Client: Which surface does this minibinder cover? Its target is a bacterial RCK C-terminal domain-containing protein.

Target sequence: MKIKTIDIPSVGKRYDITTESNSKFVLIDYFSGLKEIYILKDNQTIGSIKLNNDEANQLAILLSRMFLKDFLEKRIDVIFQSLAIETVKIEEDFKSINKTIEEIKFRTFTRTYIIAIIRNERPLVMPQPSEKILENDILVLLGNIEDIEKAKIYLKNLKT

Starting binder: MSAFDRILAAYAYMVLYLNASPEEKQKYLDNFKRVYDSVDMSDLTPEERAIAEKAKIAYEILAQ

The predicted pose of the binder on its target:
């Protein structure tokens, strides 16, 4: 694939793309964050699409299916721009030890979900609110990237 | 389990699938589909529905 990059003052970047099969298209990456794709035939535009950042990300995922299987296995957060899944190990100094999920009001204070607990190498999917958090548990958290970082601190300190 | 809790369970099965032995991978993928398909999207808020749609995309990629 041949790519020619052109800076367009005040607008953004233009990428003129020629595929190995000699198909041609133009990608415009606007400073606003919008993306446009123009399909060319015989040096004339025959169609166009507009994408916002989320749509462009989702299209990239669909186009990269085989690579994305390996990528998902390592980096789920790329598919879900603001949504992440992370683990946290409950170390001996965590204040959440021996408290229930309900008792600490985890979802209310962190806006984050505990979707599994891995205990003694066994998964407990969607633990009940009455489930106690124990030392050496691995909690699987789902939430916003920012909220997950705060949730990890909350599990350690129980301070809002 | 609420409708949204079933979507969260689907995400948990996806994580388990990613870390599973080859022998267990299909079990977790089947469990994902089972709990996801049990959900009526009209029972979800707009925010919850967006989360559910991302789970479906992930499933379609993994099930290839």

Consultant: It covers a largely hydrophobic surface, running from the target's helical L72, I76 and F80 across strand residues including I85, Y113, I115, V125 and L142. The binder's first helix supplies most of the contact, with help from the third. All structures and binding effects here, however plausible, are computed rather than measured.

Client: Does L8I leave binding intact?

Consultant: No, it is predicted to impair binding severely. Binder L8, in the first helix, nestles among the target's Y113, I115, M126 and L142, whereas the mutant has no reliable placement. Isoleucine is just as hydrophobic but branches closer to the backbone, so shape probably matters here.

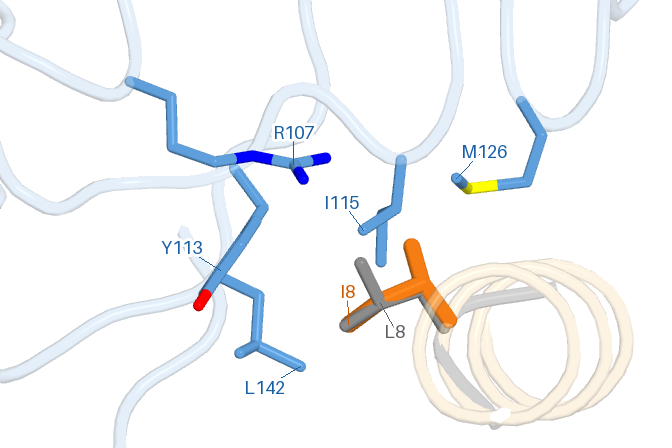
L8I overlaid on the earlier pose near target R107, Y113, I115, M126 and L142, with the old side chain gray, the new one orange and target residues blue. The close-ups each come from a single predicted structure, whose polar contacts are dashed; some don't hold up in repeat predictions, and the text doesn't count them.

Client: How does E24D alter the way the binder recognises the target?

Consultant: Predicted recognition is about unchanged. Neither acid at this second-helix position keeps contact with the target, which may be why shortening it is tolerated. Binder I51 picks up target L83 without evident benefit, and the starting design remains the running best.

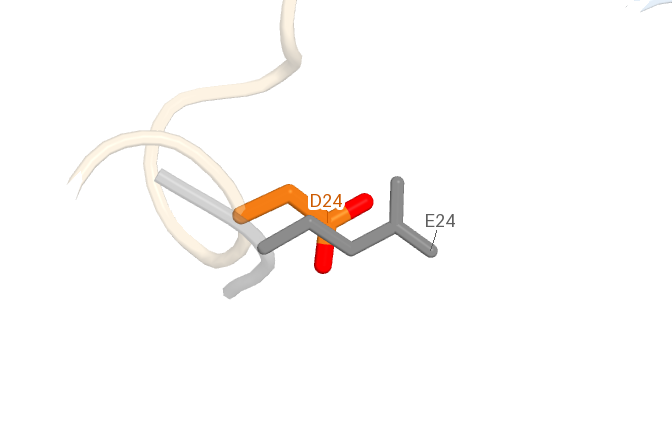
E24D, with no target residue near enough to draw.

Client: What happens to binding in the Y13V mutant?

Consultant: It likely drops sharply. The first-helix tyrosine rests against target V125, and with valine no dependable complex emerges. A short, branched side chain may fail to reach that surface and also suit the helix less well.

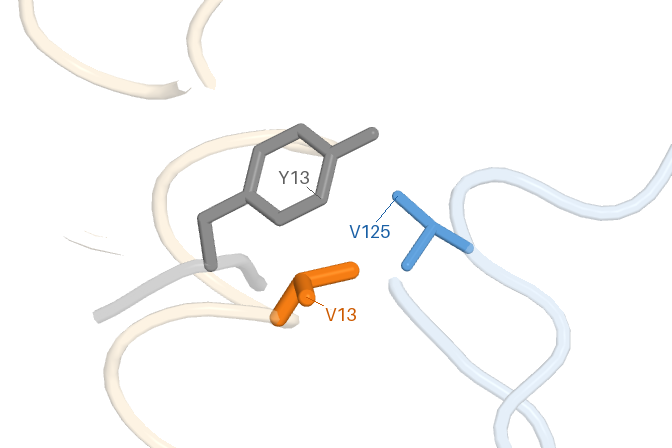
Y13V overlaid on the earlier pose beside target V125.

Client: How does M14A stack up against the running best?

Consultant: Behind it, in the predictions. The first-helix methionine reaches target I76, and alanine does not. Binder L8 also loses target L142, and binder I61 loses target L72, suggesting that the long side chain helps seat the wider interface.

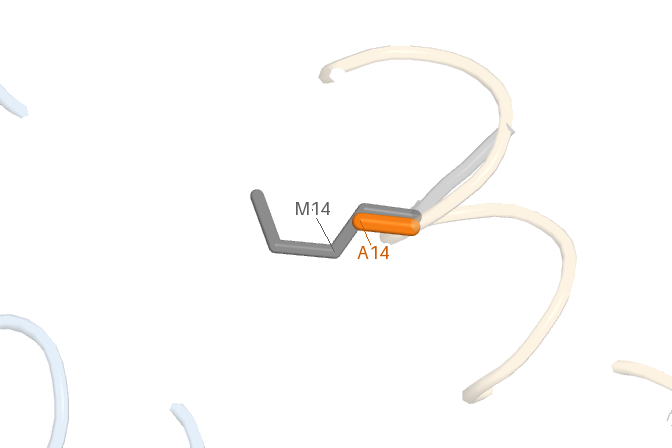
M14A, with the earlier binder overlaid on the new pose and no target residue near enough to draw.

Client: Is the mutant with Y11K, K25P and K54Q going to bind worse?

Consultant: Yes, far worse by prediction, with no trustworthy pose. Originally binder Y11 lies against target F80, I85 and L142, third-helix K54 leans on target F80, and K25 makes no lasting contact. A charge in that oily patch could be costly, as could proline in the second helix, but the effects cannot be separated.

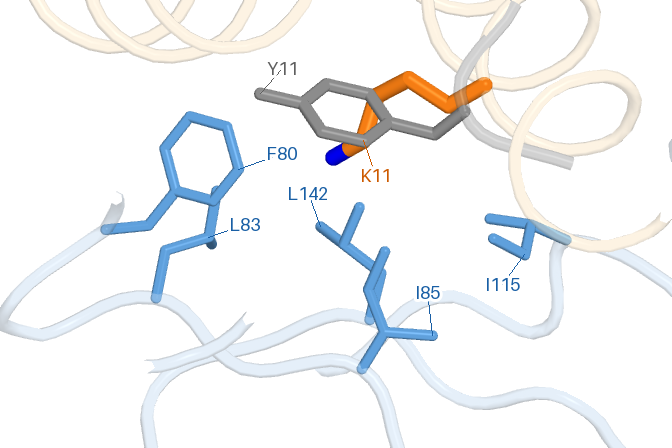
Y11K overlaid on the earlier pose among target F80, L83, I85, I115 and L142.

Client: Identify the impact of Y17K on binding strength.

Consultant: Predicted strength falls steeply. This first-helix tyrosine only grazes target K69 and E73, yet the lysine mutant finds no convincing placement. Such light contact does not explain the loss; the ring may support the binder's own fold.

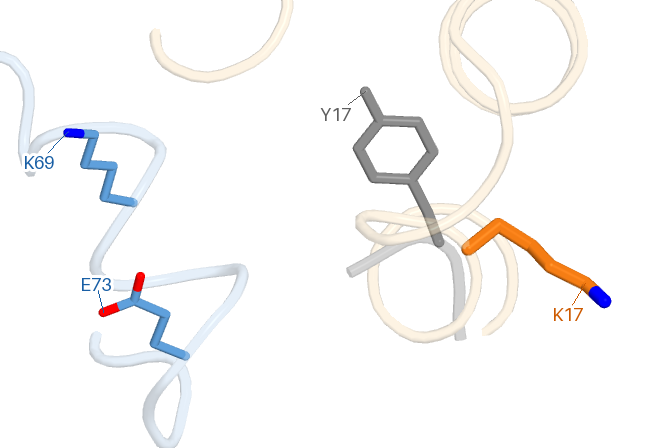
Y17K near target K69 and E73.

Client: Does Q64Y leave binding intact?

Consultant: Yes, it is predicted to be essentially untouched. The binder's terminal glutamine brushes target R65 and K69. Tyrosine settles against target R65 and M66 and makes a backbone hydrogen bond with K69, while binder E60 gains one with target R65. Extra contact at a possibly mobile chain end seems to buy little, and the substitution is not kept.

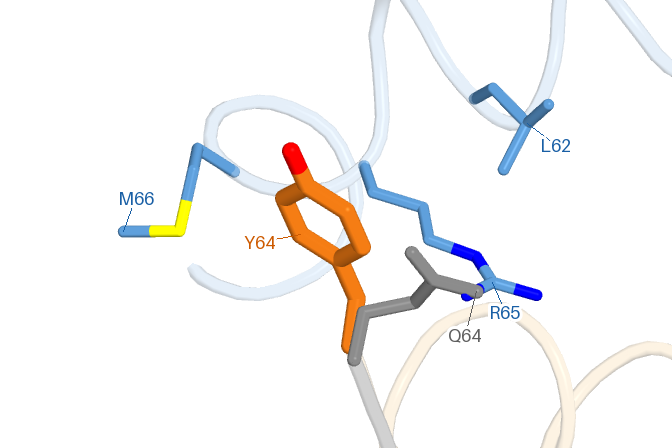
Q64Y beside target L62, R65 and M66.

Client: How does Y28D alter recognition?

Consultant: Modelled recognition worsens. The second-helix tyrosine skims target P123, and aspartate loses even that. The contact is so light that the cost may instead come from replacing a ring that supports the binder's helices with a small charged group.

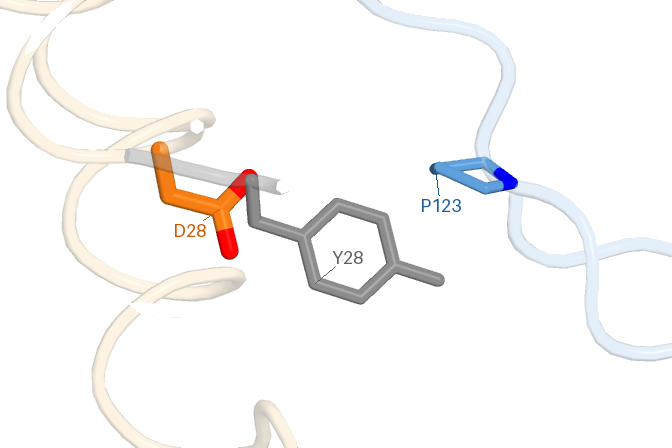
Y28D near target P123.

Client: What happens to binding with A9S?

Consultant: It likely goes down. Both residues at this first-helix position lightly touch target V125 and M126, but neighbouring binder L8 loses target L142. A hydroxyl may sit poorly by that nonpolar surface, and serine generally favors helices less than alanine does.

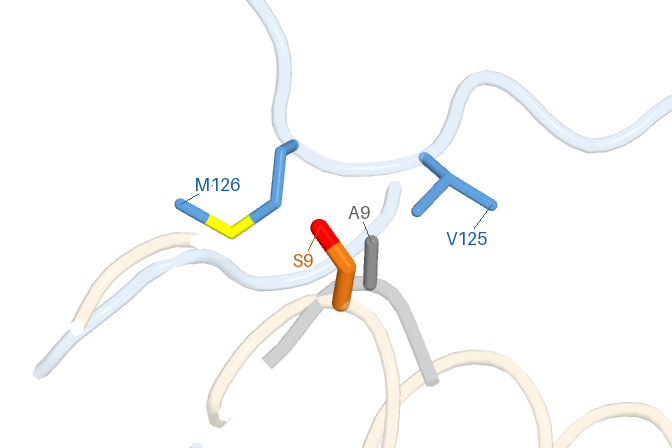
A9S beside target V125 and M126.

Client: How does the mutant with A12T, V15L and Y28W compare with the running best?

Consultant: It is predicted to trail far behind, without a credible complex. In the first helix, binder A12 fits against target I115 and V125, and V15 against target I85 and V140, while Y28 lies at the edge by target P123. Every replacement is larger, so crowding is plausible, though none can be singled out.

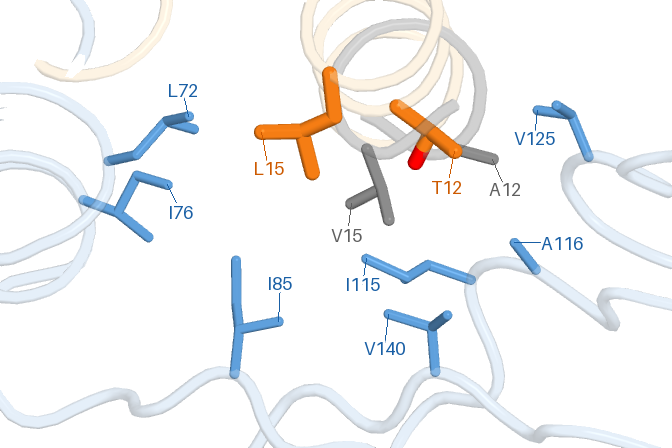
A12T and V15L among target L72, I76, I85, I115, A116, V125 and V140.

Client: Is the mutant with L8N, L16V and Y28F going to bind worse?

Consultant: Yes, the prediction is much worse, with no settled pose. Asparagine puts a polar amide in binder L8's hydrophobic site, valine shortens the first-helix residue that meets target P123, and phenylalanine removes Y28's hydroxyl. Position 8 is a reasonable suspect given L8I, but it is not isolated here.

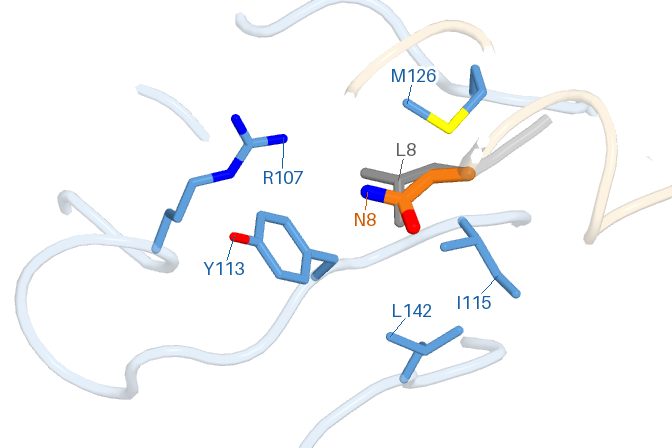
L8N overlaid on the earlier pose near target R107, Y113, I115, M126 and L142.

Client: Identify the impact of A9R, Y11F and L18A together.

Consultant: Computed binding strength decreases. Binder R9 makes fuller contact with target V125 and M126, and F11 trades target F80 for L83 while keeping I85 and L142. In the first helix, L18 covers target L72, E73 and I76, but alanine retains only E73. Binder K54 gains target L83, and binder I61 loses target L72. Thinner coverage of the target's helical surface may outweigh the gains, though blame cannot be assigned.

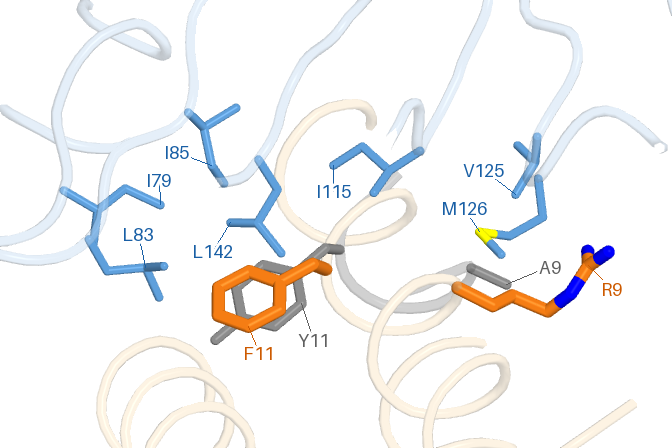
Y11F and A9R among target I79, L83, I85, I115, V125, M126 and L142.

Client: Does F32L leave binding intact?

Consultant: Yes, and it is predicted to improve it. Neither side chain at this second-helix position holds contact with the target, so the effect is presumably indirect, through repacking of the binder. Binder I57 gains target I61, A58 gains target I79, and K54 moves from target F80 to L83. Meanwhile binder L8 and V15 lose target L142 and V140, respectively. This mutant becomes the running best.

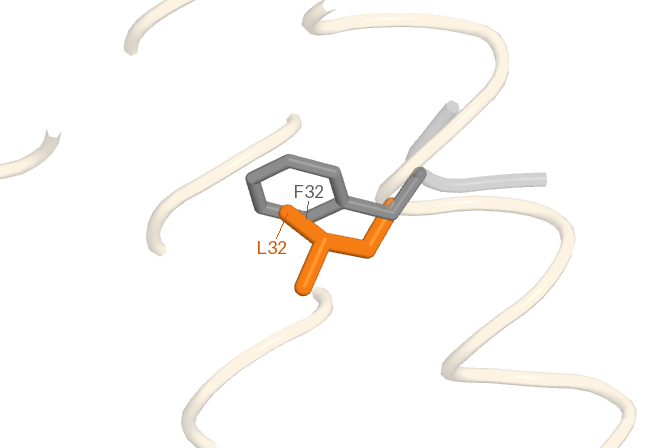
F32L, with no target residue near enough to draw.

Client: How do Y11F, A58V and E60F alter recognition on that background?

Consultant: Predicted recognition improves. Binder F11 keeps target F80, I85 and L142 but gives up L83. In the third helix, V58 keeps target F80 and releases I79, while F60 lies against target Q58 and I61, where glutamate had no stable contact. Binder M14 and V15 regain target I76 and V140, and K54 hydrogen-bonds to the backbone of target I79, although binder L18 and I57 lose target I76 and Q58.

The more hydrophobic side chains plausibly suit this surface, but the credit is shared, and Y11F also appears in an earlier losing combination. All three join F32L in the running best.

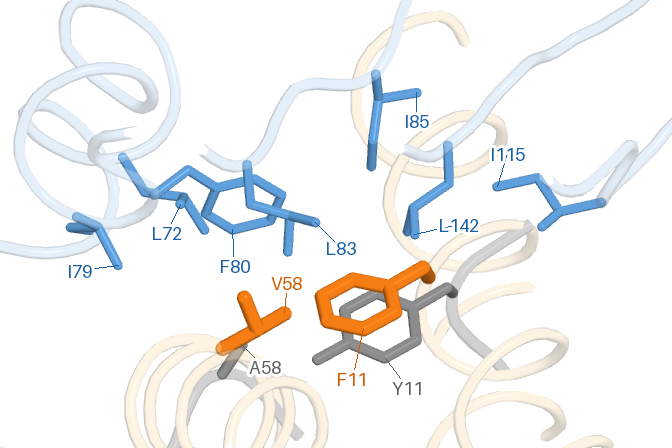
Y11F and A58V among target L72, I79, F80, L83, I85, I115 and L142.

Client: What happens to binding with F4D, K56R and L62F?

Consultant: It likely falls a long way, and the placement becomes unreliable. In the running best, first-helix F4 rests on target Y113. In the third helix, K56 hardly reaches target D54, and binder L62 meets target K69 and L72. Losing the aromatic pairing or crowding position 62 could each contribute.

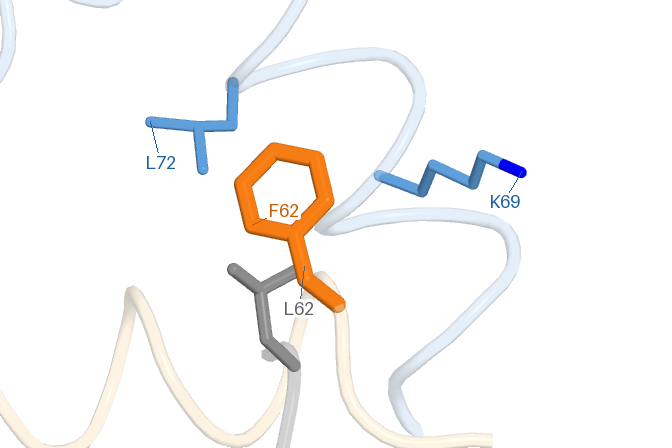
L62F beside target K69 and L72.

Client: How does the mutant with V15I, L18A and F60E stack up against the running best?

Consultant: It is modelled to fall behind. Binder I15 keeps target I85 but loses V140, A18 still touches target E73, and E60 gives up target Q58 and I61. Binder M14 also leaves target I76 and F80, and K54 loses its bond to the target's I79 backbone. A bulkier residue 15 may lift the helix, but the lost ring could matter too.

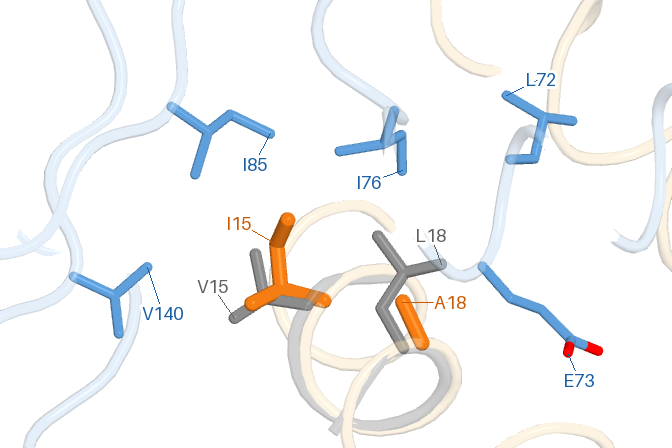
V15I and L18A near target L72, E73, I76, I85 and V140.

Client: Is the mutant with V15I, F60E and I61V going to bind worse?

Consultant: Yes, worse as predicted. Positions 15 and 60 shed the same contacts as before. Shortening the binder's third-helix I61 exchanges target L68 and K69 for the target's own I61, while keeping L72. Binder M14 again leaves target I76 and F80, and K54 loses a hydrogen bond to target Q81. The repeat casts suspicion on V15I and F60E without separating them.

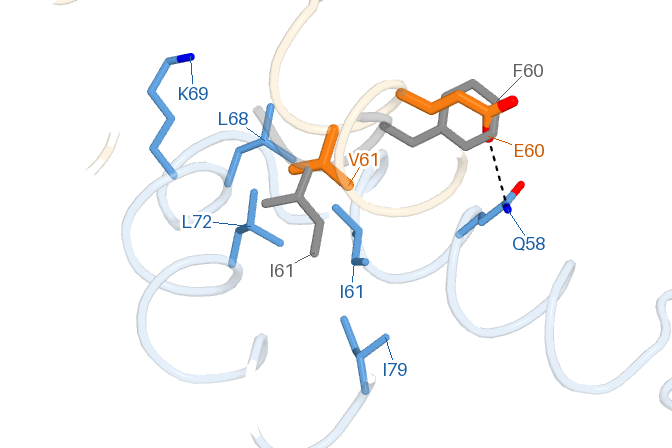
I61V and F60E near target Q58, I61, L68, K69, L72 and I79.

Client: Identify the impact of K56Y on binding strength.

Consultant: Expected strength is about the same. Lysine only brushes target D54, and tyrosine makes no steady contact, suggesting a peripheral position. Binder I51, K54 and F60 lose target L83, Q81 and Q58, respectively, at no clear cost. The running best stands.

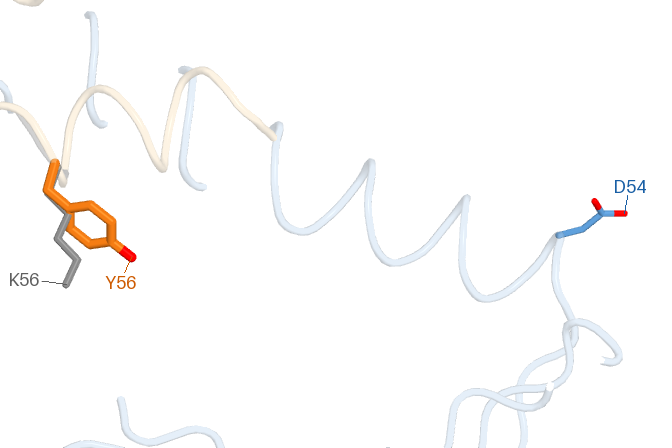
K56Y near target D54.

Client: Does Y28R leave binding intact?

Consultant: No, it is predicted to impair binding heavily. Arginine skims target P123 just as tyrosine does, and binder Q64 loses target L62, which hardly explains so large a drop. Together with Y28D, this suggests that either charge is a poor replacement for the ring, perhaps because the binder's own packing suffers.

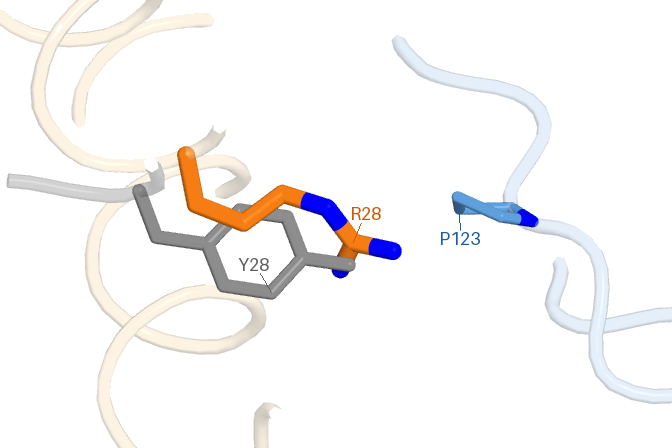
Y28R near target P123.

Client: Which design comes out best overall?

Consultant: The one carrying Y11F, F32L, A58V and E60F, which has a confidently modelled interface and is predicted to bind far better than the start.

Final binder: MSAFDRILAAFAYMVLYLNASPEEKQKYLDNLKRVYDSVDMSDLTPEERAIAEKAKIVYFILAQ

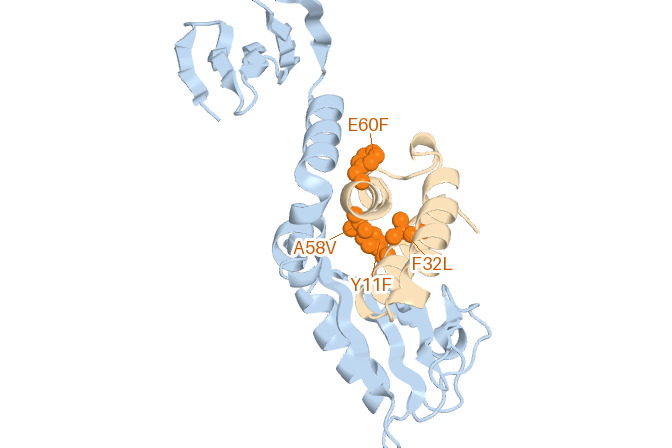
The final complex, with the target pale blue, the binder pale orange and side chains that differ from the start as orange spheres.

Client: What does this target want from a binder?

Consultant: The predictions favor a closely fitted hydrophobic first helix. That means leucine at binder position 8 against target Y113, I115 and M126, tyrosine at 13 over target V125, and a long nonpolar residue at 14 for target I76 and F80. With support only from combined substitutions, they also favor rings at 4 and 11, compact residues at 12 and 15, and hydrophobic third-helix residues at 58 and 60 to 62, including a ring at 60 against target Q58 and I61.

Residues with little or no target contact matter too: the predictions prefer leucine at 32 and tyrosine at 17 and 28. They disfavor isoleucine at 8, serine at 9, shortening 13 or 14, lysine at 17 and either charge at 28. Positions 24, 56 and 64 appear more tolerant, with no predicted gain from the single substitutions there.